# Nanobody interface with a Streptomycetaceae tetratricopeptide repeat protein

Target, a tetratricopeptide repeat protein from Streptomycetaceae (possibly a single domain): MLAQALNNLANAWARSGEPATALPYVEESMSLLTGRSSDPYLVVSTKTYAQILHRLGRYDEAIDRIYQLRALGREQGSAHVEFDFAEFLGTVLDQRGQREPAIAHWRRALELATEQGRPAERLRARLAAD

Starting nanobody, numbered sequentially along the chain: QVQLQESGGGLVQPGGSLRLSCAASGSISNIQVRGWYRQDPGKGRELVALIFRSGKTWYAGSVKGRFTISRDNAKNTVYLEMSSLKPEDTAVYYCNADPLDARYGAEEFWGQGTQVTVSS

Folding the sequences together gives this model.
């Protein structure tokens, strides 16, 4: 699908350290998917968009996309989205200097990781670092 | 806690309009997003529209151009203005609120729902 290809290209540019180059590709992926609001790939592309915005330091916009991700996850019944929401929101809040709310969200992500059988080594390390 | 109350549902002809309201009370200063979902019996809940604390909005493709979400902060109320209604818009409409505070991060707030029926 064209939307998936655009999202994969956006991820590749972001991973190569060029999130500004990635941005128009993820925006086009989102535009194509918004006409199909029940498409499961909308959740995936929303997460990519939030990650790119975060890499660009556009934290308020990243938070909006993280909350959009959660809303879409509820629609689709995707339990994995709650983990992504909590982990990523914690990361963005920490970058904004909001340490206490960040830790609270990371603790929630750790609870979800345990419930879902996910590896949680990185979260435990974050919560142990003072 | 936050309590949400929907109103404004009803029976309308195809092509008609309705305005839904969702009044919020309680500890509302920490809410980051408010939204509308809809649900037919036996189906999953569909996300319809969101309004973020920033004032930016998002719409599902099925309603974009026909529905408008807005808010009145003085009344702590979010609206869904629905126009050009189609039979497929028939559903129970629920409003929702998501807080930023992680002590309530797993906790979301829902209204009781209001029925919208579009039929000839």
């Amino acid at each position: 699908m064209l939307a998936q290809a655009l999202n994969n290209l956006a991820n590749a540019w972001a991973r190569s350290g060029e999130p500004a180059t990635a941005l128009p590709y993820v925006e086009e992926s989102m535009s194509l998917l918004t006409g199909r609001s029940s498409d499961p790939y909308l959740v995936v592309s929303t997460k990519t968009y939030a990650q790119i915005l975060h890499r660009l330091g556009r934290y308020d916009e990243a938070i909006d996309r993280i909350y959009q991700l959660r809303a879409l996850g509820r629609e689709q019944g995707s339990a994995h989205v709650e983990f992504d929401f909590a982990e990523f929101l914690g990361t963005v809040l920490d970058q904004r200097g909001q340490r206490e709310p960040a830790i609270a969200h990371w603790r929630r992500a750790l609870e979800l990781a345990t419930e879902q059988g996910r590896p949680a080594e990185r979260l435990r390390a974050r919560l142990a670092a003072d | 806690q936050v309590q949400l109350q929907e109103s404004g549902g009803g029976l309308v002809q195809p092509g008609g309009s309705l305005r839904l309201s969702c009044a919020a009370s309680g500890s509302i200063s920490n809410i980051q997003v408010r939204g509308w979902y809809r649900q037919d019996p036996g189906k999953g809940r569909e996300l319809v529209a969101l309004i973020f604390r920033s004032g930016k909005t998002w719409y599902a493709g099925s309603v974009k151009g026909r529905f408008t979400i807005s808010r009145d902060n003085a009344k702590n109320t979010v609206y869904l203005e629905m126009s050009s209604l189609k039979p497929e818009d028939t559903a129970v409409y629920y409003c929702n609120a998501d807080p930023l505070d992680a002590r309530y991060g797993a906790e979301e707030f829902w209204g009781q729902g209001t029925q919208v029926t579009v039929s000839s």

All structures and binding effects described here were computed, and none was measured.

## Along the target helix from Asp64 to Arg74

The first trial, p.Trp58Ile in CDR2, was computed to be strongly unfavorable relative to the starting design, which served as the initial reference. The tryptophan had rested against target Gln68 and Leu72, whereas the variant could not be placed reliably on the target. A compact, branched side chain probably could not cover the same surface as the broad indole ring.

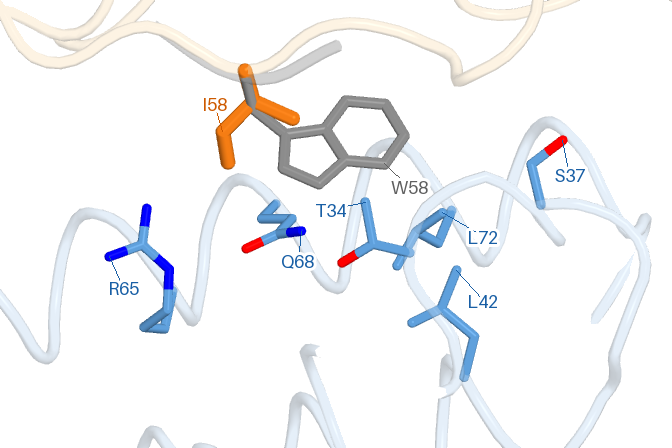
The p.Trp58Ile edit near target Gln68 and Leu72, with the old side chain in gray, the new one in orange and target residues in blue. Dashes in these pictures mark polar contacts in a single prediction; some don't hold up in repeat predictions, and the text doesn't count them.

In CDR3, p.Asp98Tyr was expected to hurt binding badly. The aspartate had touched target Tyr67 and formed salt bridges with target Arg70 and Arg74. The variant had no dependable pose, plausibly because tyrosine removed the negative charge between the arginines and added a bulky ring.

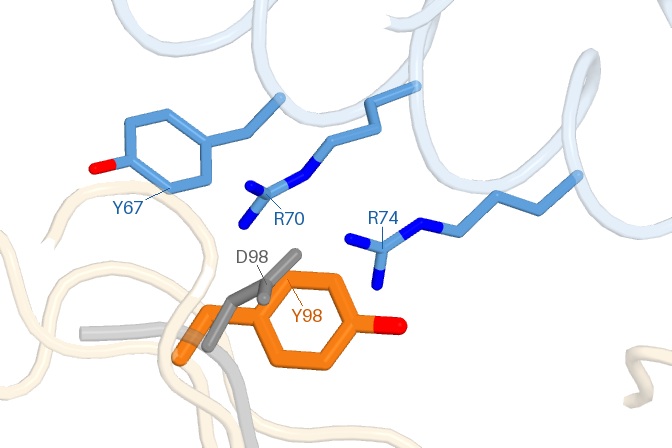
The p.Asp98Tyr edit with target Tyr67, Arg70 and Arg74.

The CDR2 edit p.Phe52Gln was computed to be unfavorable. Phenylalanine had lain against target Asp64 and Gln68, while glutamine hydrogen-bonded to Asp64 in a shifted pose. Binder Tyr37 lost its hydrogen bond to the target Ala71 backbone, and binder Leu47 parted from target Leu72 and Glu75. The new polar contact apparently did not make up for the ring's support.

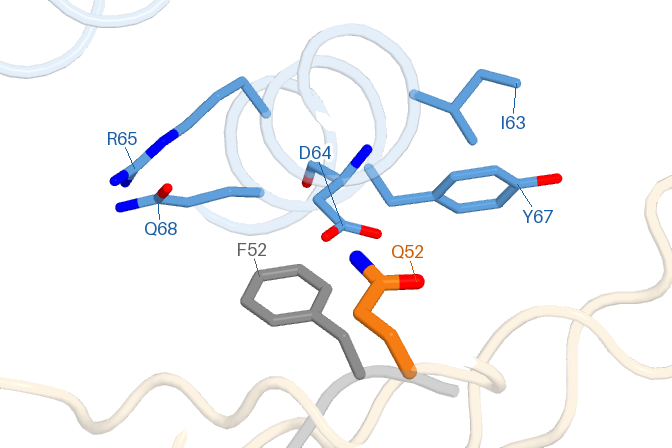
The p.Phe52Gln edit with target Asp64, Tyr67 and Gln68.

Also in CDR2, p.Tyr59His was computed to be neutral, so the reference stood. Both rings only grazed target Thr34, suggesting a peripheral position. Elsewhere, binder Tyr37 lost its contacts with target Ala71, and binder Asn96 its hydrogen bond to target Arg74, at no evident cost.

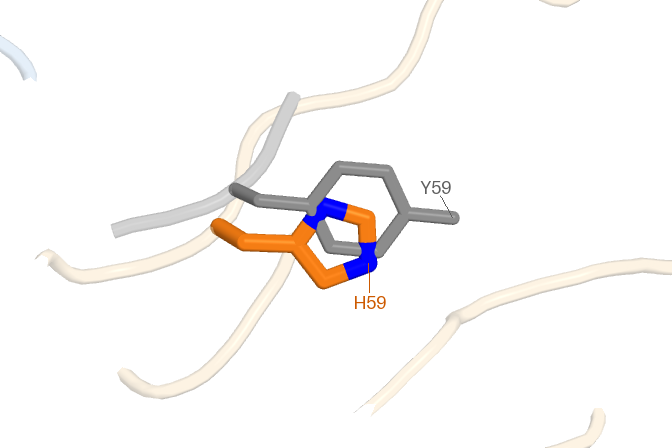
The p.Tyr59His edit, with no target residue near enough to be drawn.

Toward the end of CDR3, p.Glu108Gln was expected to help, and the variant became the reference. Glutamate had formed a salt bridge with target Arg74; glutamine stayed against that arginine and hydrogen-bonded to it. With binder Asp98 already paired to Arg74, another charge may have been redundant and costly to strip of water. The gain came even though binder Asn96 lost its bond to Arg74 and binder Leu100 eased away from target Leu89 and Leu93.

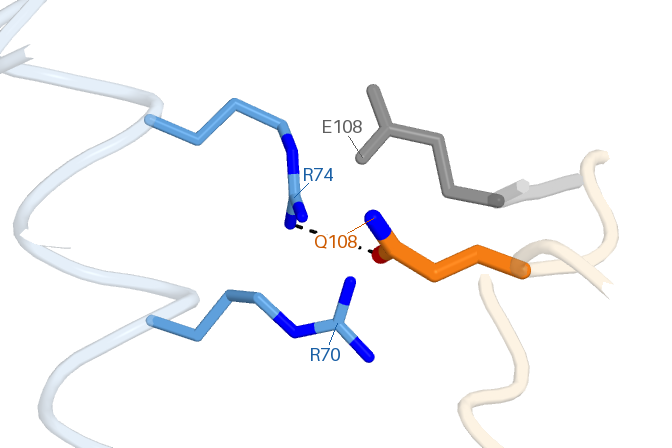
The p.Glu108Gln edit with target Arg70 and Arg74.

## CDR2 opposite target Gln68

On the new reference, p.Phe52Asn was computed to be strongly unfavorable. The ring's contacts with target Asp64 and Gln68 gave way to a model with no trustworthy binding arrangement. Like glutamine, asparagine offered an amide, which seemed a poor substitute for a flat aromatic face.

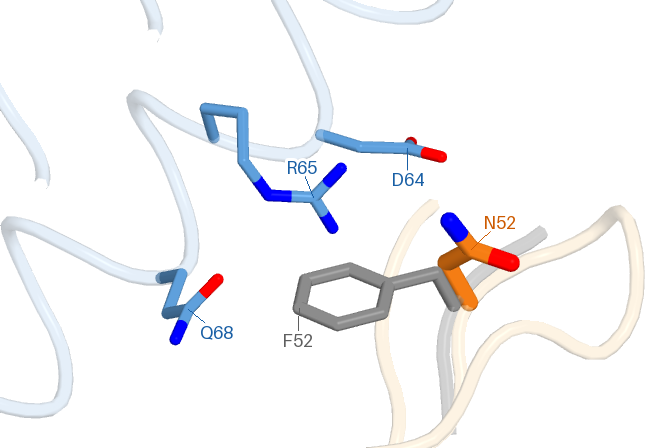
The p.Phe52Asn edit laid onto the reference pose, with target Asp64, Arg65 and Gln68.

The nearby p.Leu50Trp was expected to hurt severely. Leucine had fitted against target Gln68 and Ala71, and with tryptophan the binder's placement became uncertain. The small alanine lets a partner approach the helix closely, so an indole here probably held the surfaces apart.

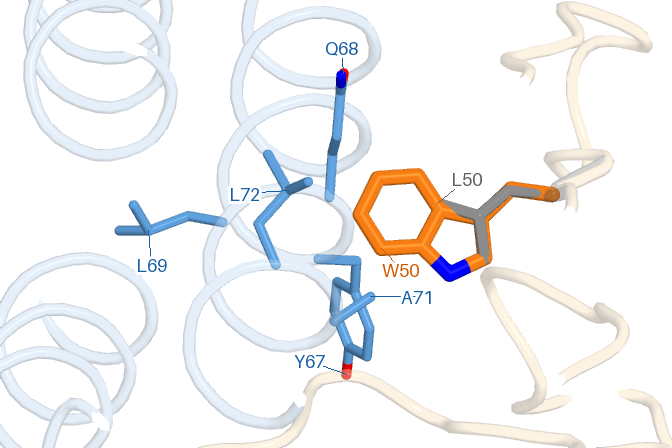
The p.Leu50Trp edit laid onto the reference pose, with target Gln68, Ala71 and Leu72.

For p.Phe52Ser, the computed effect was strongly unfavorable, and the reference again stayed. No credible pose emerged. Serine's small hydroxyl presumably left empty much of the space the ring had filled beside target Asp64 and Gln68.

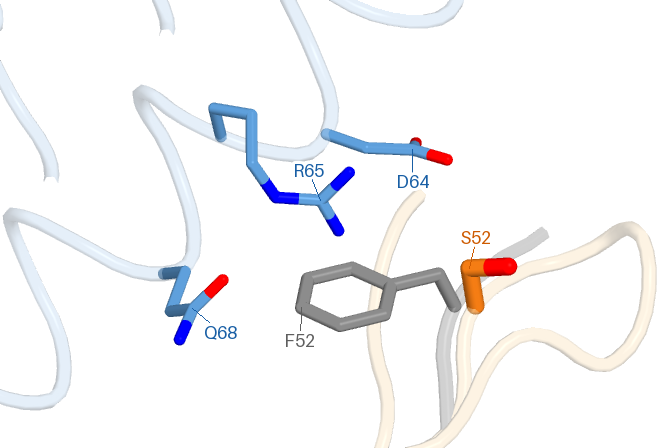
The p.Phe52Ser edit laid onto the reference pose, with target Asp64, Arg65 and Gln68.

## CDR3 near target Leu89 and Leu93

The edit p.Leu100Lys was expected neither to help nor to hurt, and was not kept. In this reference, the leucine only brushed target Tyr67, Leu89 and Leu93. The lysine variant hydrogen-bonded to Tyr67 through a backbone contact, and binder Leu47 gained a backbone hydrogen bond with target Glu75. Tolerance of a charge suggested that position 100 was not tightly buried.

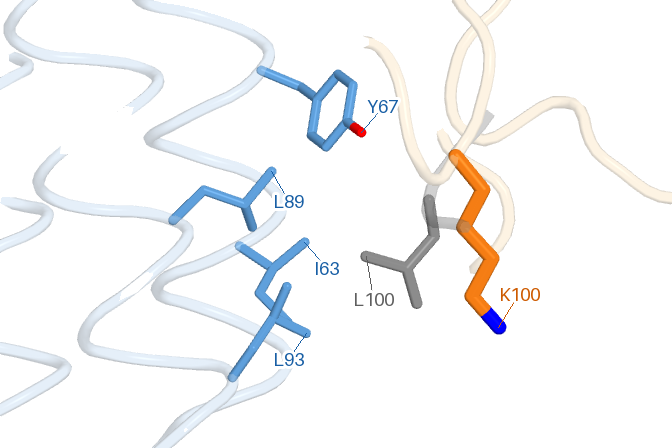
The p.Leu100Lys edit with target Tyr67, Leu89 and Leu93.

A trial of p.Leu100Ser was also computed to be neutral and left the reference in place. Serine kept a faint contact with target Tyr67 but no longer reached Leu89 or Leu93, implying that the leucine's loose hydrophobic contacts had contributed little.

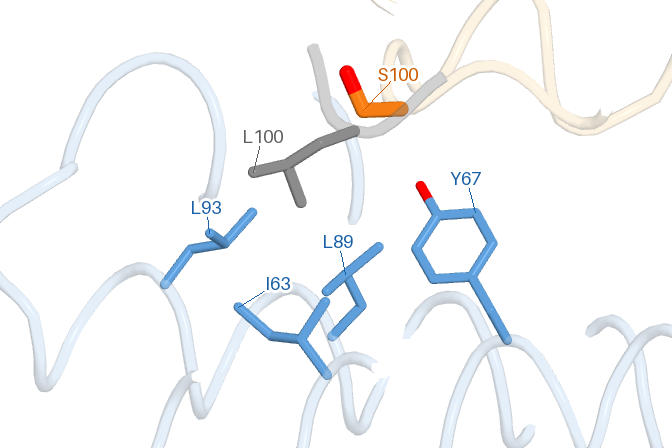
The p.Leu100Ser edit with target Tyr67, Leu89 and Leu93.

## The target Asp64 and Arg74 sites

Back in CDR2, p.Phe52Leu was expected to hurt greatly. Leucine still touched target Asp64 but, unlike the phenylalanine, missed Gln68. Hydrophobicity alone was evidently insufficient, which pointed to the ring's size or flat shape.

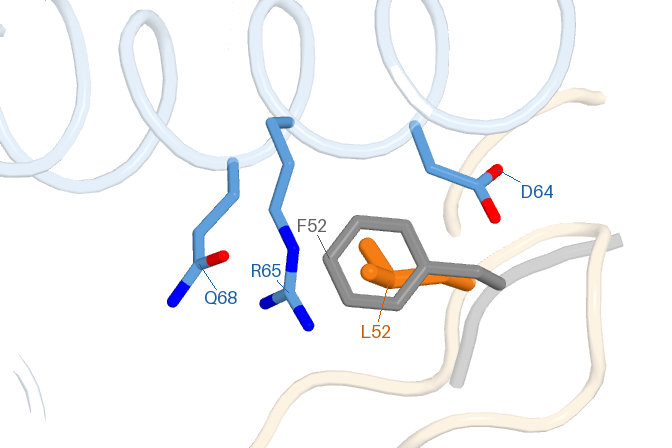
The p.Phe52Leu edit with target Asp64, Arg65 and Gln68.

In CDR3, p.Gln108Ser was computed to be favorable and was carried forward as the reference. Serine retained the hydrogen bond to target Arg74 without glutamine's broader contact. Binder Leu100 settled against target Leu93 and gained a backbone hydrogen bond with target His105, so the shorter side chain may have let the loop sit better. Binder Phe52 lost touch with target Gln68, suggesting that this contact alone did not explain the ring's importance.

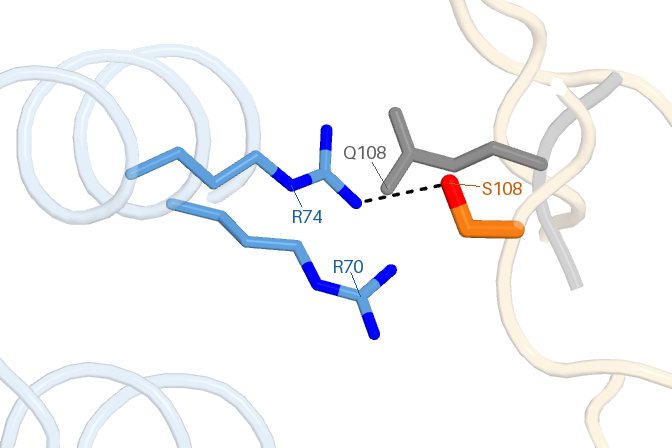
The p.Gln108Ser edit with target Arg70 and Arg74.

Against that reference, p.Phe52Gly was computed to be strongly unfavorable. Glycine scarcely reached target Asp64, where the ring had rested, and the pose moved. Binder Arg53 and Ser54 gained backbone hydrogen bonds with Asp64, and binder Lys64 met target Thr34, but binder Tyr37 lost its hold on target Ala71 and Arg74. As with glutamine at this position, removing the ring seemed to unseat the framework.

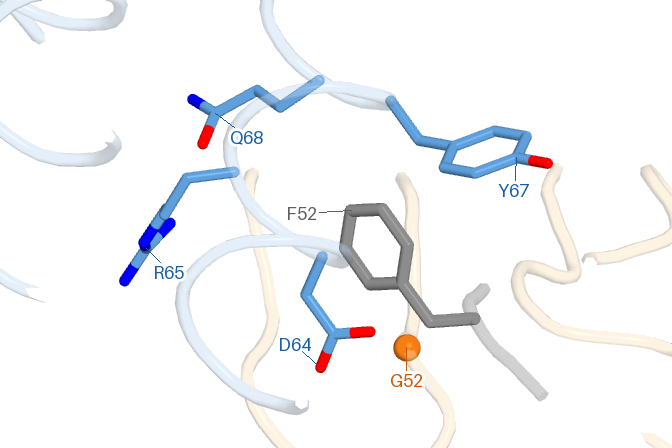
The p.Phe52Gly edit with target Asp64, Tyr67 and Gln68.

## CDR3 and CDR2 around target Tyr67

The computed effect of p.Leu100Ile was neutral, and leucine was retained. Isoleucine traded contact with target Tyr67 for Ile63, while keeping the contact with Leu93 and the backbone hydrogen bond with His105. Binder Arg103 also reached target Pro101. The result fitted a position with little side-chain preference.

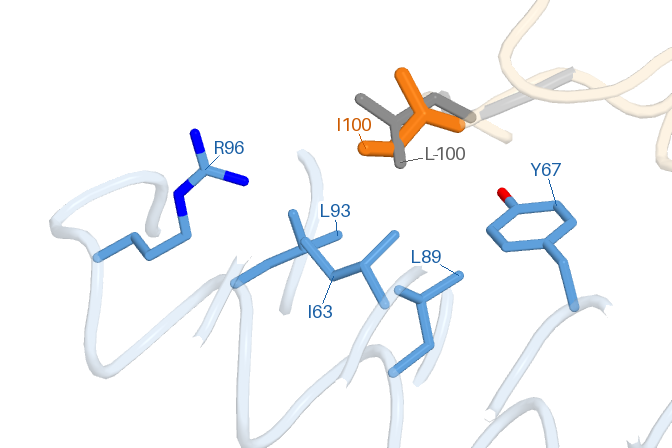
The p.Leu100Ile edit with target Ile63, Tyr67 and Leu93.

Next door, p.Pro99Phe was expected to hurt. The proline's backbone had hydrogen-bonded to target Tyr67, which phenylalanine hardly touched. Renewed contact between binder Phe52 and target Gln68, and a new salt bridge from binder Lys56 to target Glu61, did not compensate. Proline's rigidity may have held the loop in shape for that hydrogen bond.

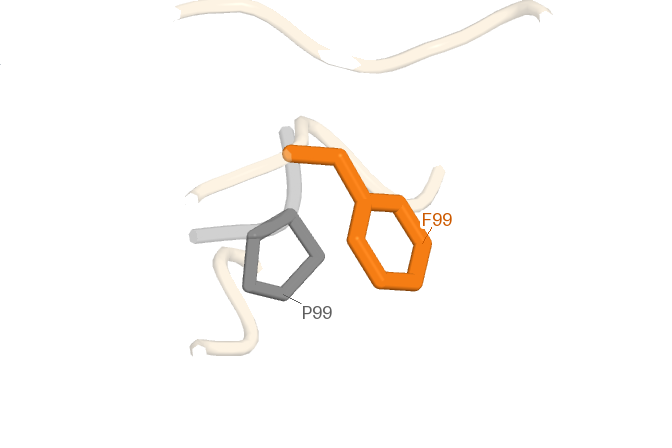
The p.Pro99Phe edit, with no target residue near enough to be drawn.

The edit p.Phe52Ile was computed to be strongly unfavorable and was not adopted. The ring had lain against target Asp64, whereas the isoleucine variant found no reliable pose. As with leucine, a branched aliphatic group apparently could not stand in for it.

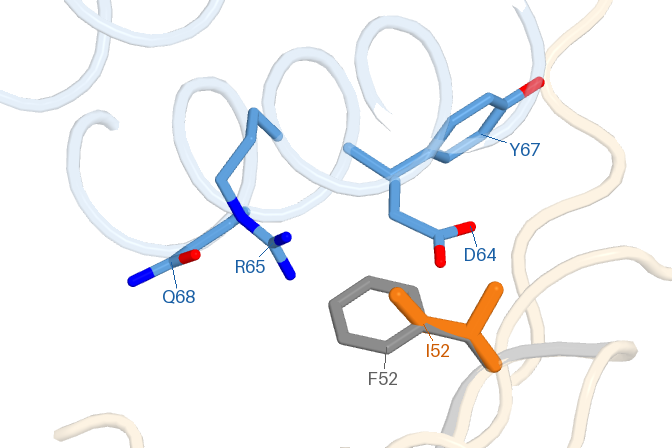
The p.Phe52Ile edit laid onto the reference pose, with target Asp64, Tyr67 and Gln68.

## The overall interface

The best design differed from the start only by p.Glu108Ser, reached by way of glutamine. It was computed to be far more favorable than the start, and its interface was predicted with confidence.

Final nanobody: QVQLQESGGGLVQPGGSLRLSCAASGSISNIQVRGWYRQDPGKGRELVALIFRSGKTWYAGSVKGRFTISRDNAKNTVYLEMSSLKPEDTAVYYCNADPLDARYGAESFWGQGTQVTVSS

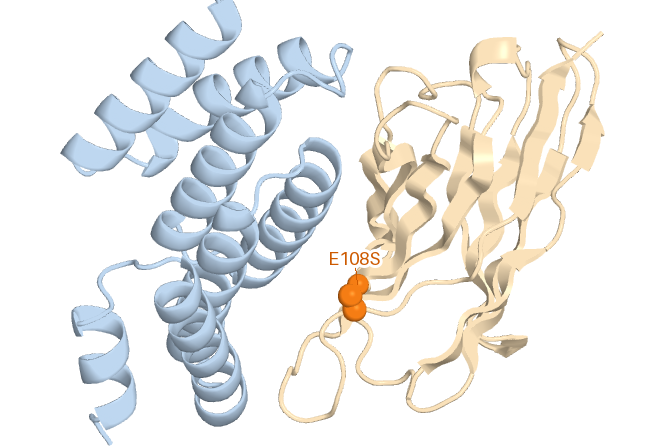
The whole final complex, with the target in pale blue, the binder in pale orange and the side chain changed by p.Glu108Ser as orange spheres.

The predictions favored a binder that covered the target helix from Asp64 to Glu75 with closely fitted side chains. In CDR2, that meant phenylalanine at 52 against target Asp64, tryptophan at 58 over Gln68 and Leu72, and a moderately sized leucine at 50 against Gln68 and Ala71. Binder Tyr37 and Leu47 extended this surface in the models but were never edited.

At target Arg70 and Arg74, the predictions favored aspartate at binder position 98 and a small, uncharged hydrogen-bonding residue at 108, even over a glutamate that formed a salt bridge. Proline was preferred at 99, beside target Tyr67. Binder positions 59 and 100 tolerated every substitution tried without a clear gain.

The changes to avoid, according to the predictions, were nonaromatic residues at 52, a smaller branched residue at 58, and bulky rings at 50, 98 or 99.